# Fitting a minibinder to a Corynebacterium VapC toxin

The surface covered by this binder was a largely greasy stretch of helices, bordered by proline-bearing loops and a positively charged patch. It belonged to a type II toxin-antitoxin system VapC family toxin from Corynebacterium. All structures and binding outcomes here were computed, not measured, and may be mistaken.

The target sequence, possibly a single domain: MIIADTNVISEVMKPTPDKQVLQWWHRTTAETVAITAMTLSELHAGIMLLPDGHRRDSLAKALHTSLQNQVVIPFDAQAAFQFGVVVSRRRQLGKPISTVDAQIAATCRAYSATCATGNIKDFSDTGVTLLNPREE

The starting 91-residue minibinder: SPKLSKKELKKKKKQEKKMKEVHKLMKRVLESDDEDLEDELFEEMLDIHKEGNINILPLVVTMVPVFIRKYEERAARRAAANGGAGGAKKN

The predicted pose of the binder on its target:
Amino acid sequence: MIIADTNVISEVMKPTPDKQVLQWWHRTTAETVAITAMTLSELHAGIMLLPDGHRRDSLAKALHTSLQNQVVIPFDAQAAFQFGVVVSRRRQLGKPISTVDAQIAATCRAYSATCATGNIKDFSDTGVTLLNPREE
Amino acid sequence: SPKLSKKELKKKKKQEKKMKEVHKLMKRVLESDDEDLEDELFEEMLDIHKEGNINILPLVVTMVPVFIRKYEERAARRAAANGGAGGAKKN
């Protein structure tokens, strides 16, 4: 199972997307690439920054539509027990990790998932197998 | 990645063509401040998902920050148009 962060997902739609990322995305399916509930919460929070109106409703509808075939991994108790491991490991190495990145890494550990990210350093030494689609 | 059958290759090529069309529309939306183009993009996103069951999450991920920025720019222009009264935070 692969869990992708938003930086990898957004690359697909850039005006000049990285060719290797685009090819990697086309070889994968929505059923084989998951996102975390933390990623979903960030997307939804971003939409809610828009004022009430047609545009916010359109984005919210598009988000809900995209989830019909999208695996979203919850942040459950199993992931919560991995969170402490991730945070303590990075702190002991003098490389503090953001709360959101630690929650993503903890979820990957709990589900034995590979983290697809363009920001390998943000997830280093978390005990998570990392994949950078730019460098496949 | 396993090798694709002939049927699977045809389906993948059709999906790639549809995604290219959406990508071109996205570029037009990014390059303009045209709310009718924005509406067209959202309708096309929903149609592509419905017709081909194409994953539109990348479009959503990309469009959230774009529309936040567009909203902020429109709000700044409205404040400037009204702006003689309060003017202190321009630039």

The binder's first helix lay against the target's Met13 and Pro15, and its second ran from Arg55 toward Thr65. Its third crossed the middle of the site, over Ile9, Leu43 and Leu59. A script chose the mutations, and each variant was built on and compared with the current lead, initially the starting design.

## The rim loop and the central surface

The first variant, p.Asn53Asp, underperformed the starting design in silico. In the loop before the binder's third helix, Asn53 had hydrogen-bonded to the target's Asn69. Aspartate made no lasting contact, and nearby binder residue Ile56 came away from the target's Thr65 and Ser66. Aspartate is nearly the same shape as asparagine, but it is charged and its side chain cannot donate a hydrogen bond, which may explain the loss.

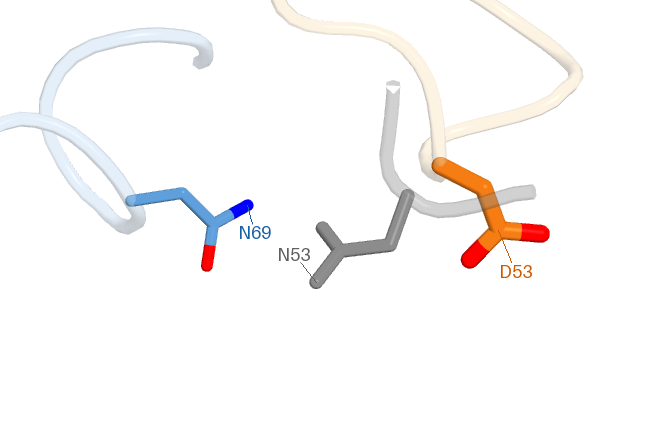
The p.Asn53Asp mutation beside the target's Asn69, with the old side chain in gray, the new one in orange and target residues in blue. Dashes in these pictures mark polar contacts in a single prediction; the text goes by what most predictions agree on, which may be fewer bonds.

Combining p.Leu57Phe and p.Thr62Ala in the third helix gave about the same performance in silico, so the current lead stayed. Phenylalanine kept leucine's contacts with the target's Ile35, Ser66 and Gln70 and also reached Ile9 and Leu43. Alanine gave up threonine's hydrogen bond to the backbone of target Ser10 but still rested against Ser10 and Met13. A gain may have offset a loss, or neither change may have mattered much.

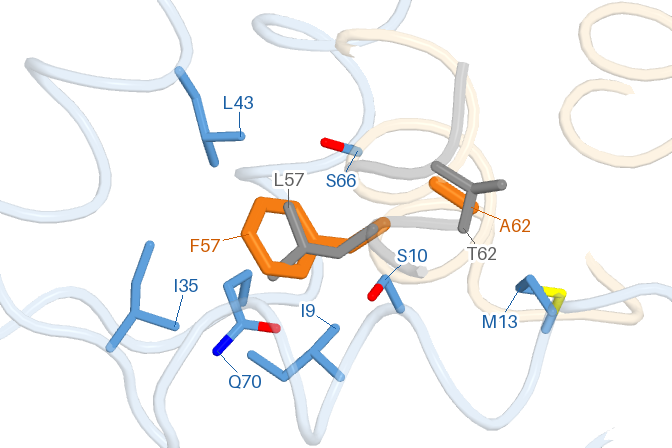
The p.Leu57Phe and p.Thr62Ala mutations with target residues Ile9, Ser10, Met13, Ile35, Leu43, Ser66 and Gln70.

The pair p.Phe42Tyr and p.Leu59Pro underperformed in silico. Phe42, in the binder's second helix, had lain across the target's Arg55, Ser58 and Leu59, whereas tyrosine met Ser58 and Ala62. Proline at binder position 59 still touched target Met13, but it stiffens the backbone and follows another proline here. Either the displaced ring or the constrained helix could have been responsible.

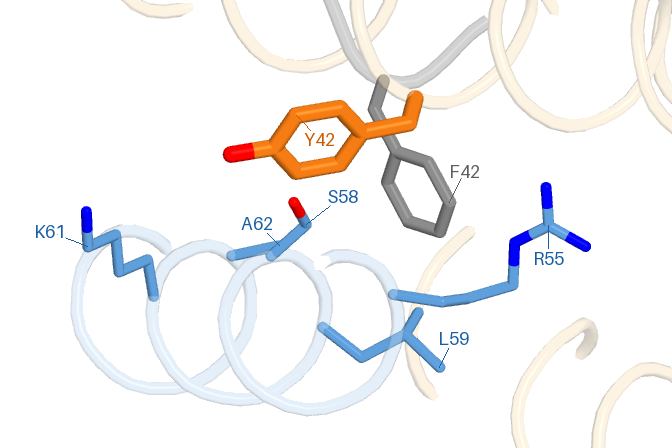
The p.Phe42Tyr mutation with target residues Arg55, Ser58, Leu59, Lys61 and Ala62.

With p.Leu57Ala and p.Thr62Ile, the binder underperformed the current lead in silico. Alanine no longer reached the target's Ile35, and isoleucine met Trp25 in place of Ser10 and Met13. The whole binder shifted, and its first helix lost contacts with target Met13 and Pro15. Shrinking one side chain while enlarging another may have changed how the third helix sat.

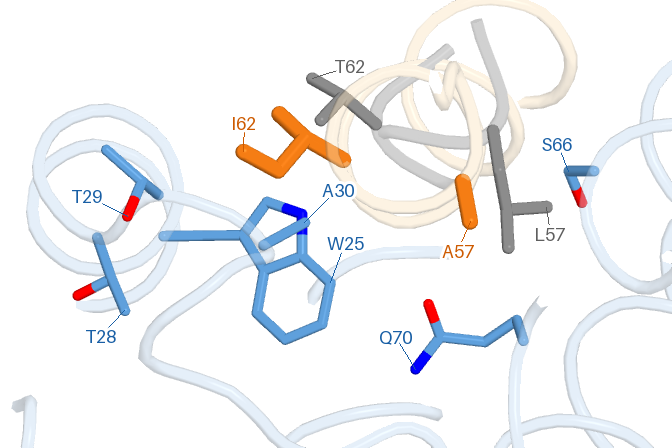
The p.Leu57Ala and p.Thr62Ile mutations near target Trp25, Ser66 and Gln70, with the old binder laid onto the new pose.

A variant carrying p.Asp34Ser and p.Asn53Asp underperformed in silico. Binder loop position 34 had no stable contact with the target as either residue, while Asp53 again lacked the hydrogen bond to target Asn69. Since p.Asn53Asp had been unfavorable alone, it was the likelier cause.

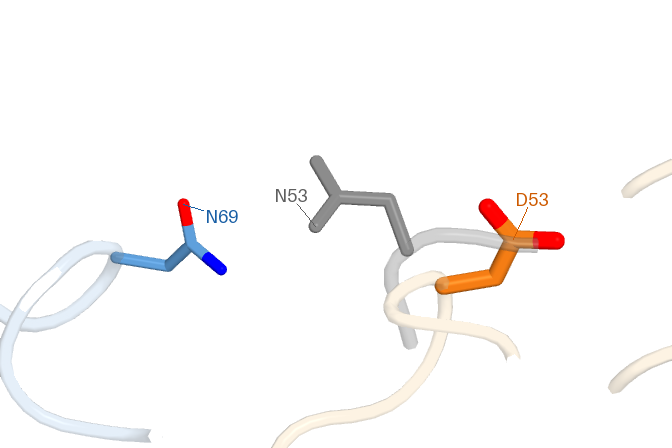
The p.Asn53Asp mutation beside the target's Asn69.

## Around the target's Ser10, Met13 and Pro15

Together, p.Lys27Leu and p.Pro65Glu outperformed the starting design in silico, and both were carried forward in the current lead. In the binder's first helix, leucine took over lysine's contact with target Pro15, offering a nonpolar partner to a nonpolar ring. In the third helix, Pro65 had made no lasting contact, but glutamate hydrogen-bonded to target Ser10. Removing a mid-helix proline may also have eased the backbone.

Elsewhere, the binder's His23 gained a hydrogen bond to the backbone of target Met13, and its Glu43 gained one to target His54. Neither mutation was tested alone, so the credit could not be divided.

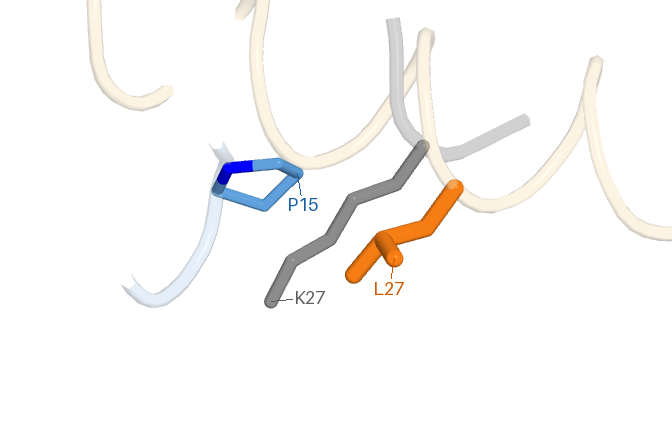
The p.Lys27Leu mutation beside the target's Pro15, with the old binder laid onto the new pose.

On its own, p.Thr62Leu underperformed the current lead in silico. Threonine had been resting on the target's Met13, and leucine added Ser10 and Lys14. However, the binder's second helix lost contacts with target Ser58 and Ala62. Along with the earlier alanine and isoleucine variants, this suggested that position 62 had little room for extra bulk.

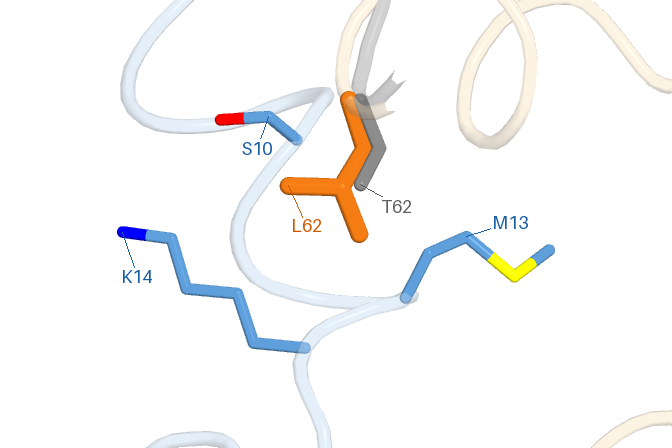
The p.Thr62Leu mutation with target residues Ser10, Met13 and Lys14.

Next came p.Leu27Phe, which underperformed in silico. The aromatic ring touched target Pro15, as leucine had, and found no new partner. Farther away, hydrogen bonds from the binder's Glu43 to target His54 and from its His49 to the backbone of target Ala62 disappeared. The local contacts did not explain the result.

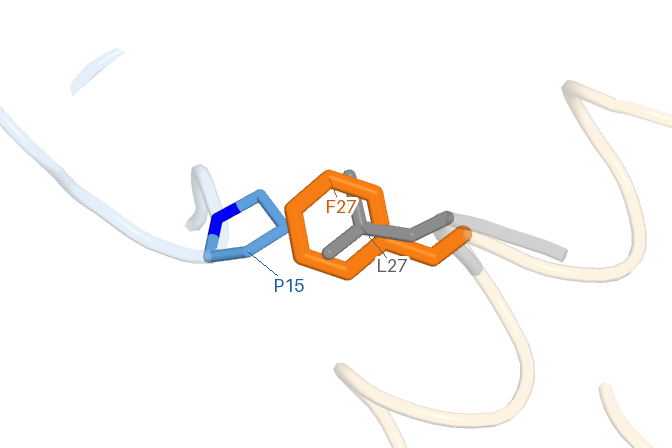
The p.Leu27Phe mutation beside the target's Pro15.

The single mutation p.Met19Lys underperformed by a wide margin in silico. Met19, in the binder's first helix, had nestled against the target's Met13, while lysine left it and only grazed His26. Both side chains are long and flexible, but lysine ends in a charge that is costly to keep from water. That probably made it a poor cover for the greasy methionine.

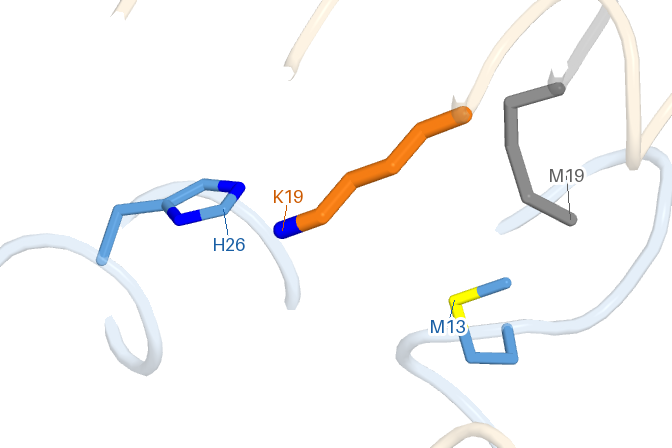
The p.Met19Lys mutation with target residues Met13 and His26.

## The hydrophobic floor and the Arg55 flank of the target

Introducing p.Val60Ile and p.Val61Ser into the third helix made the binder underperform heavily in silico. Isoleucine retained valine's contacts with the target's Ala62 and Leu63 and added Ile47. Val61 had sat among target Thr6, Ile9, Ser10 and Leu43, but serine offered only a hydrogen bond to Ser10. Putting a small polar group in that mostly nonpolar pocket was the likelier problem, though crowding by isoleucine could not be excluded.

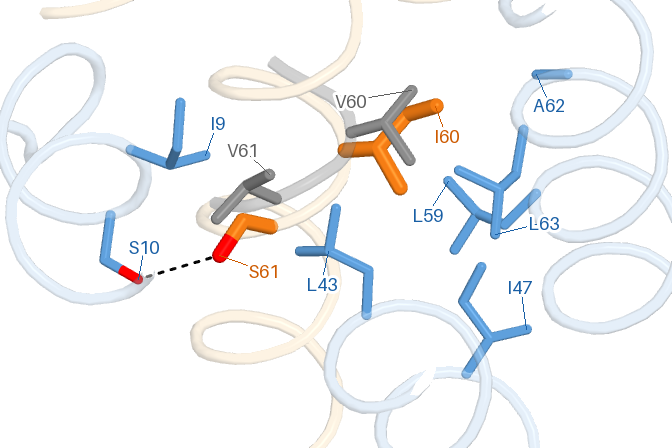
The p.Val60Ile and p.Val61Ser mutations with target residues Ile9, Ser10, Leu43, Ile47, Ala62 and Leu63.

Farther along that helix, p.Ile68Tyr underperformed the current lead in silico. Isoleucine had fitted against the target's Gly46 and Leu50, whereas tyrosine left Gly46 and lay on Leu49 and Leu50. Glycine has no side chain and leaves a shallow hollow on a helix, which may have suited a compact residue better than a long ring.

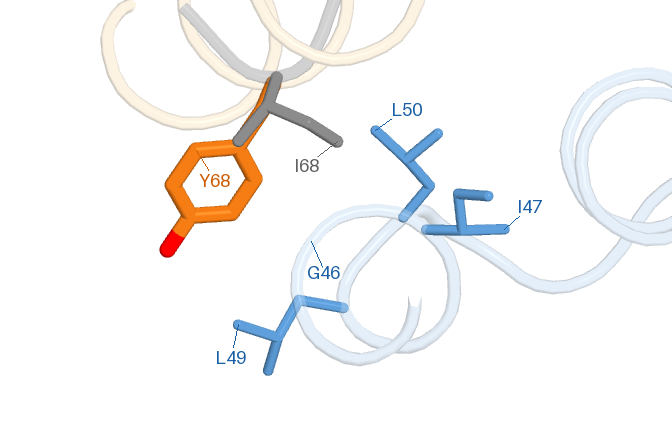
The p.Ile68Tyr mutation with target residues Gly46, Ile47, Leu49 and Leu50.

The variant with p.His23Val and p.Phe42Tyr strongly underperformed in silico. Valine touched the target's Met13 and Pro15 but could not reproduce histidine's hydrogen bond to the Met13 backbone. Tyrosine kept target Arg55 and Leu59 and lost Ser58. With the first and second helices altered at once, the blame could not be assigned to either.

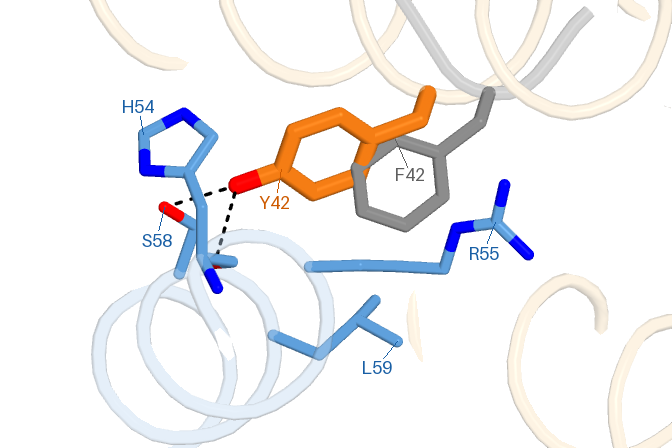
The p.Phe42Tyr mutation with target residues His54, Arg55, Ser58 and Leu59.

Two neighboring mutations in the second helix, p.Phe42Trp and p.Glu43Met, also underperformed by a large margin in silico. Tryptophan met the same target residues as phenylalanine: Arg55, Ser58 and Leu59. Methionine lost glutamate's hydrogen bond to target His54 and made no lasting contact. The ring may have been too large, or the lost polar group may have mattered. Every variant that replaced Phe42 had fallen behind, but each carried a second mutation.

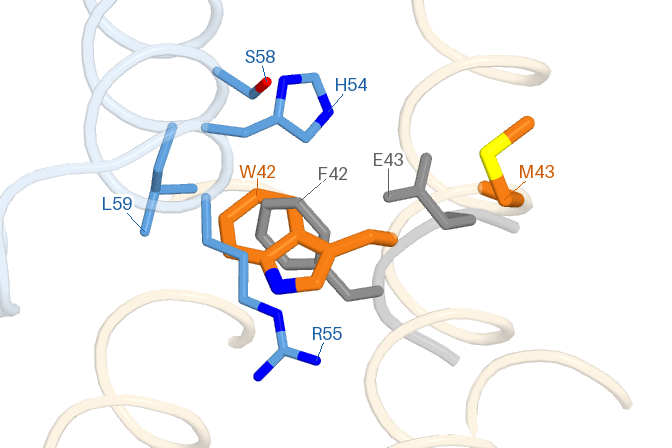
The p.Phe42Trp and p.Glu43Met mutations with target residues His54, Arg55, Ser58 and Leu59.

The combination of p.Glu35Ala and p.Ile68Val outperformed the current lead in silico, and both mutations were kept. Glu35, at the start of the binder's second helix, had only brushed target Arg55. Alanine made no stable contact, but the binder's Glu38 now leaned against that arginine. Valine preserved isoleucine's contacts with target Gly46 and Leu50 using one carbon fewer. This agreed with a preference for compact residues at position 68, although either mutation could have supplied the benefit.

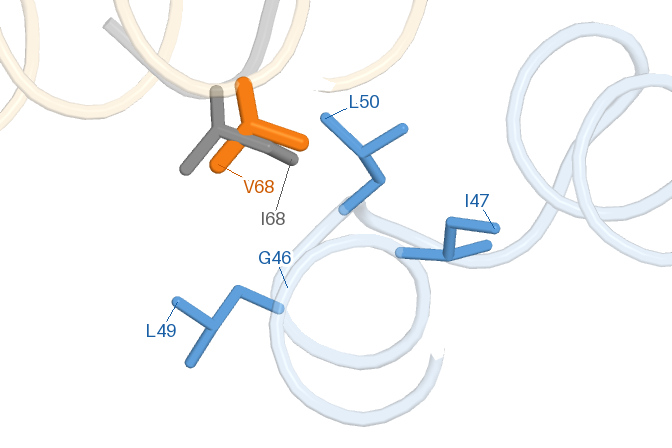
The p.Ile68Val mutation with target residues Gly46, Ile47, Leu49 and Leu50.

## The target's Met13 and its neighbors

When p.Pro58Ala was paired with p.Glu65Val, the variant underperformed in silico. Pro58, near the start of the binder's third helix, had tucked against the target's Ile9, Met13 and Trp25, and alanine scarcely reached them. Valine at position 65 lost the hydrogen bond to target Ser10 and gained nothing in return. Proline is well suited to the first turn of a helix, and its ring probably filled space that a methyl group could not, but the two losses were not separated.

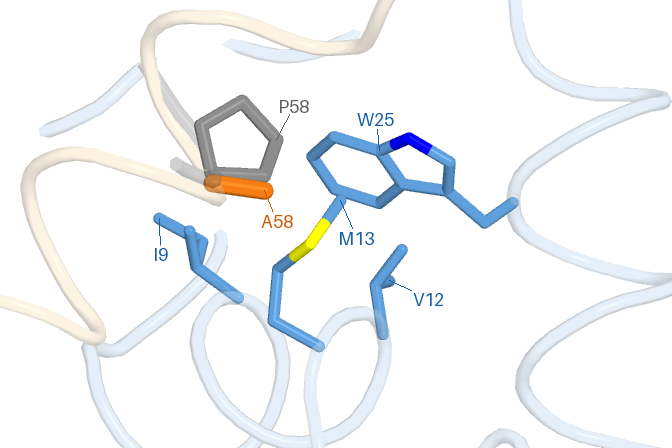
The p.Pro58Ala mutation with target residues Ile9, Val12, Met13 and Trp25.

The p.His49Leu variant outperformed the current lead in silico and replaced it. His49, in the binder's second helix, had touched the target's Ala62 and Thr65 and hydrogen-bonded to the Ala62 backbone. Leucine contacted target Met13 instead. The binder's Met26 also settled onto Met13, while its His23 moved its hydrogen bond to the backbone of target Val12 and reached Pro17.

Fuller nonpolar enclosure of Met13 plausibly drove the gain. Several underperforming variants had lost the His49 hydrogen bond, yet this one showed that the bond was dispensable.

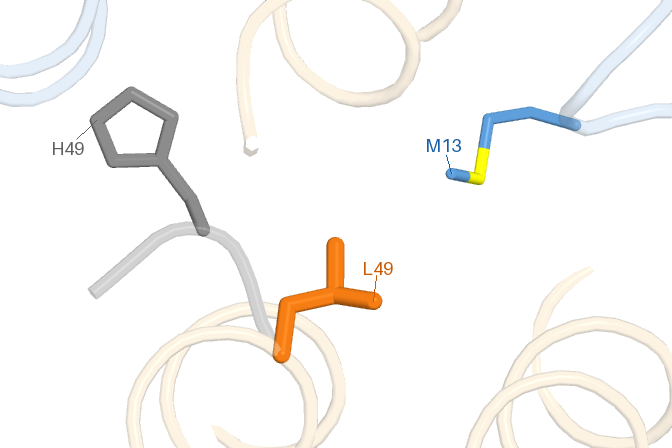
The p.His49Leu mutation beside the target's Met13, with the old binder laid onto the new pose.

## The whole interface

The best design overall carried p.Lys27Leu, p.Glu35Ala, p.His49Leu, p.Pro65Glu and p.Ile68Val. It far outperformed the starting design in silico, and its interface was predicted with confidence.

Its sequence: SPKLSKKELKKKKKQEKKMKEVHKLMLRVLESDDADLEDELFEEMLDILKEGNINILPLVVTMVEVFVRKYEERAARRAAANGGAGGAKKN

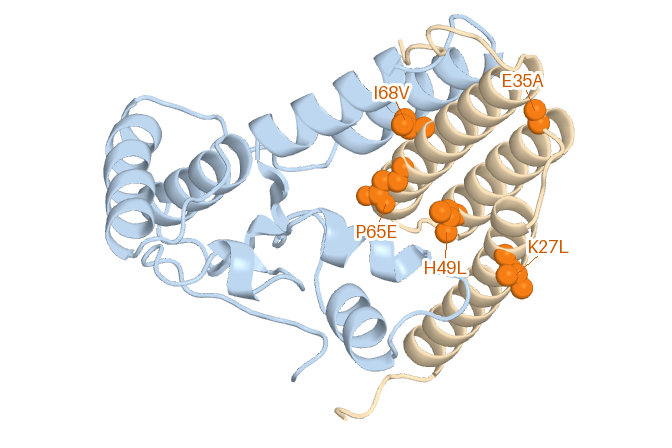
The final complex, with the target in pale blue, the binder in pale orange and side chains that differ from the start as orange spheres.

The predictions favored a nonpolar enclosure for the target's Met13, supplied by the binder's Met19, Met26, Leu49, Pro58 and Leu59. Beside it, the binder's His23 bonded to the target backbone, and leucines at positions 27 and 30 covered target Pro15. Along the third helix, the favored side chains were compact: Val60 and Val61 on the hydrophobic floor, a small residue such as threonine at 62, and Val64 and Val68 over target Gly46.

On the flank, the best model had the binder's Phe42 against target Ser58 and Leu59, and its acidic Glu38 and Asp39 in salt bridges with target Arg55. Asparagine was preferred to aspartate at binder position 53. Glu65 was retained, though its bond to target Ser10 did not persist in the final model.

The predictions argued against a charge at binder position 19 and against extra bulk at 27, 62 and 68. Less certainly, since these changes came in pairs, they disfavored a polar residue at 61 and the replacement of His23, Phe42 or Pro58.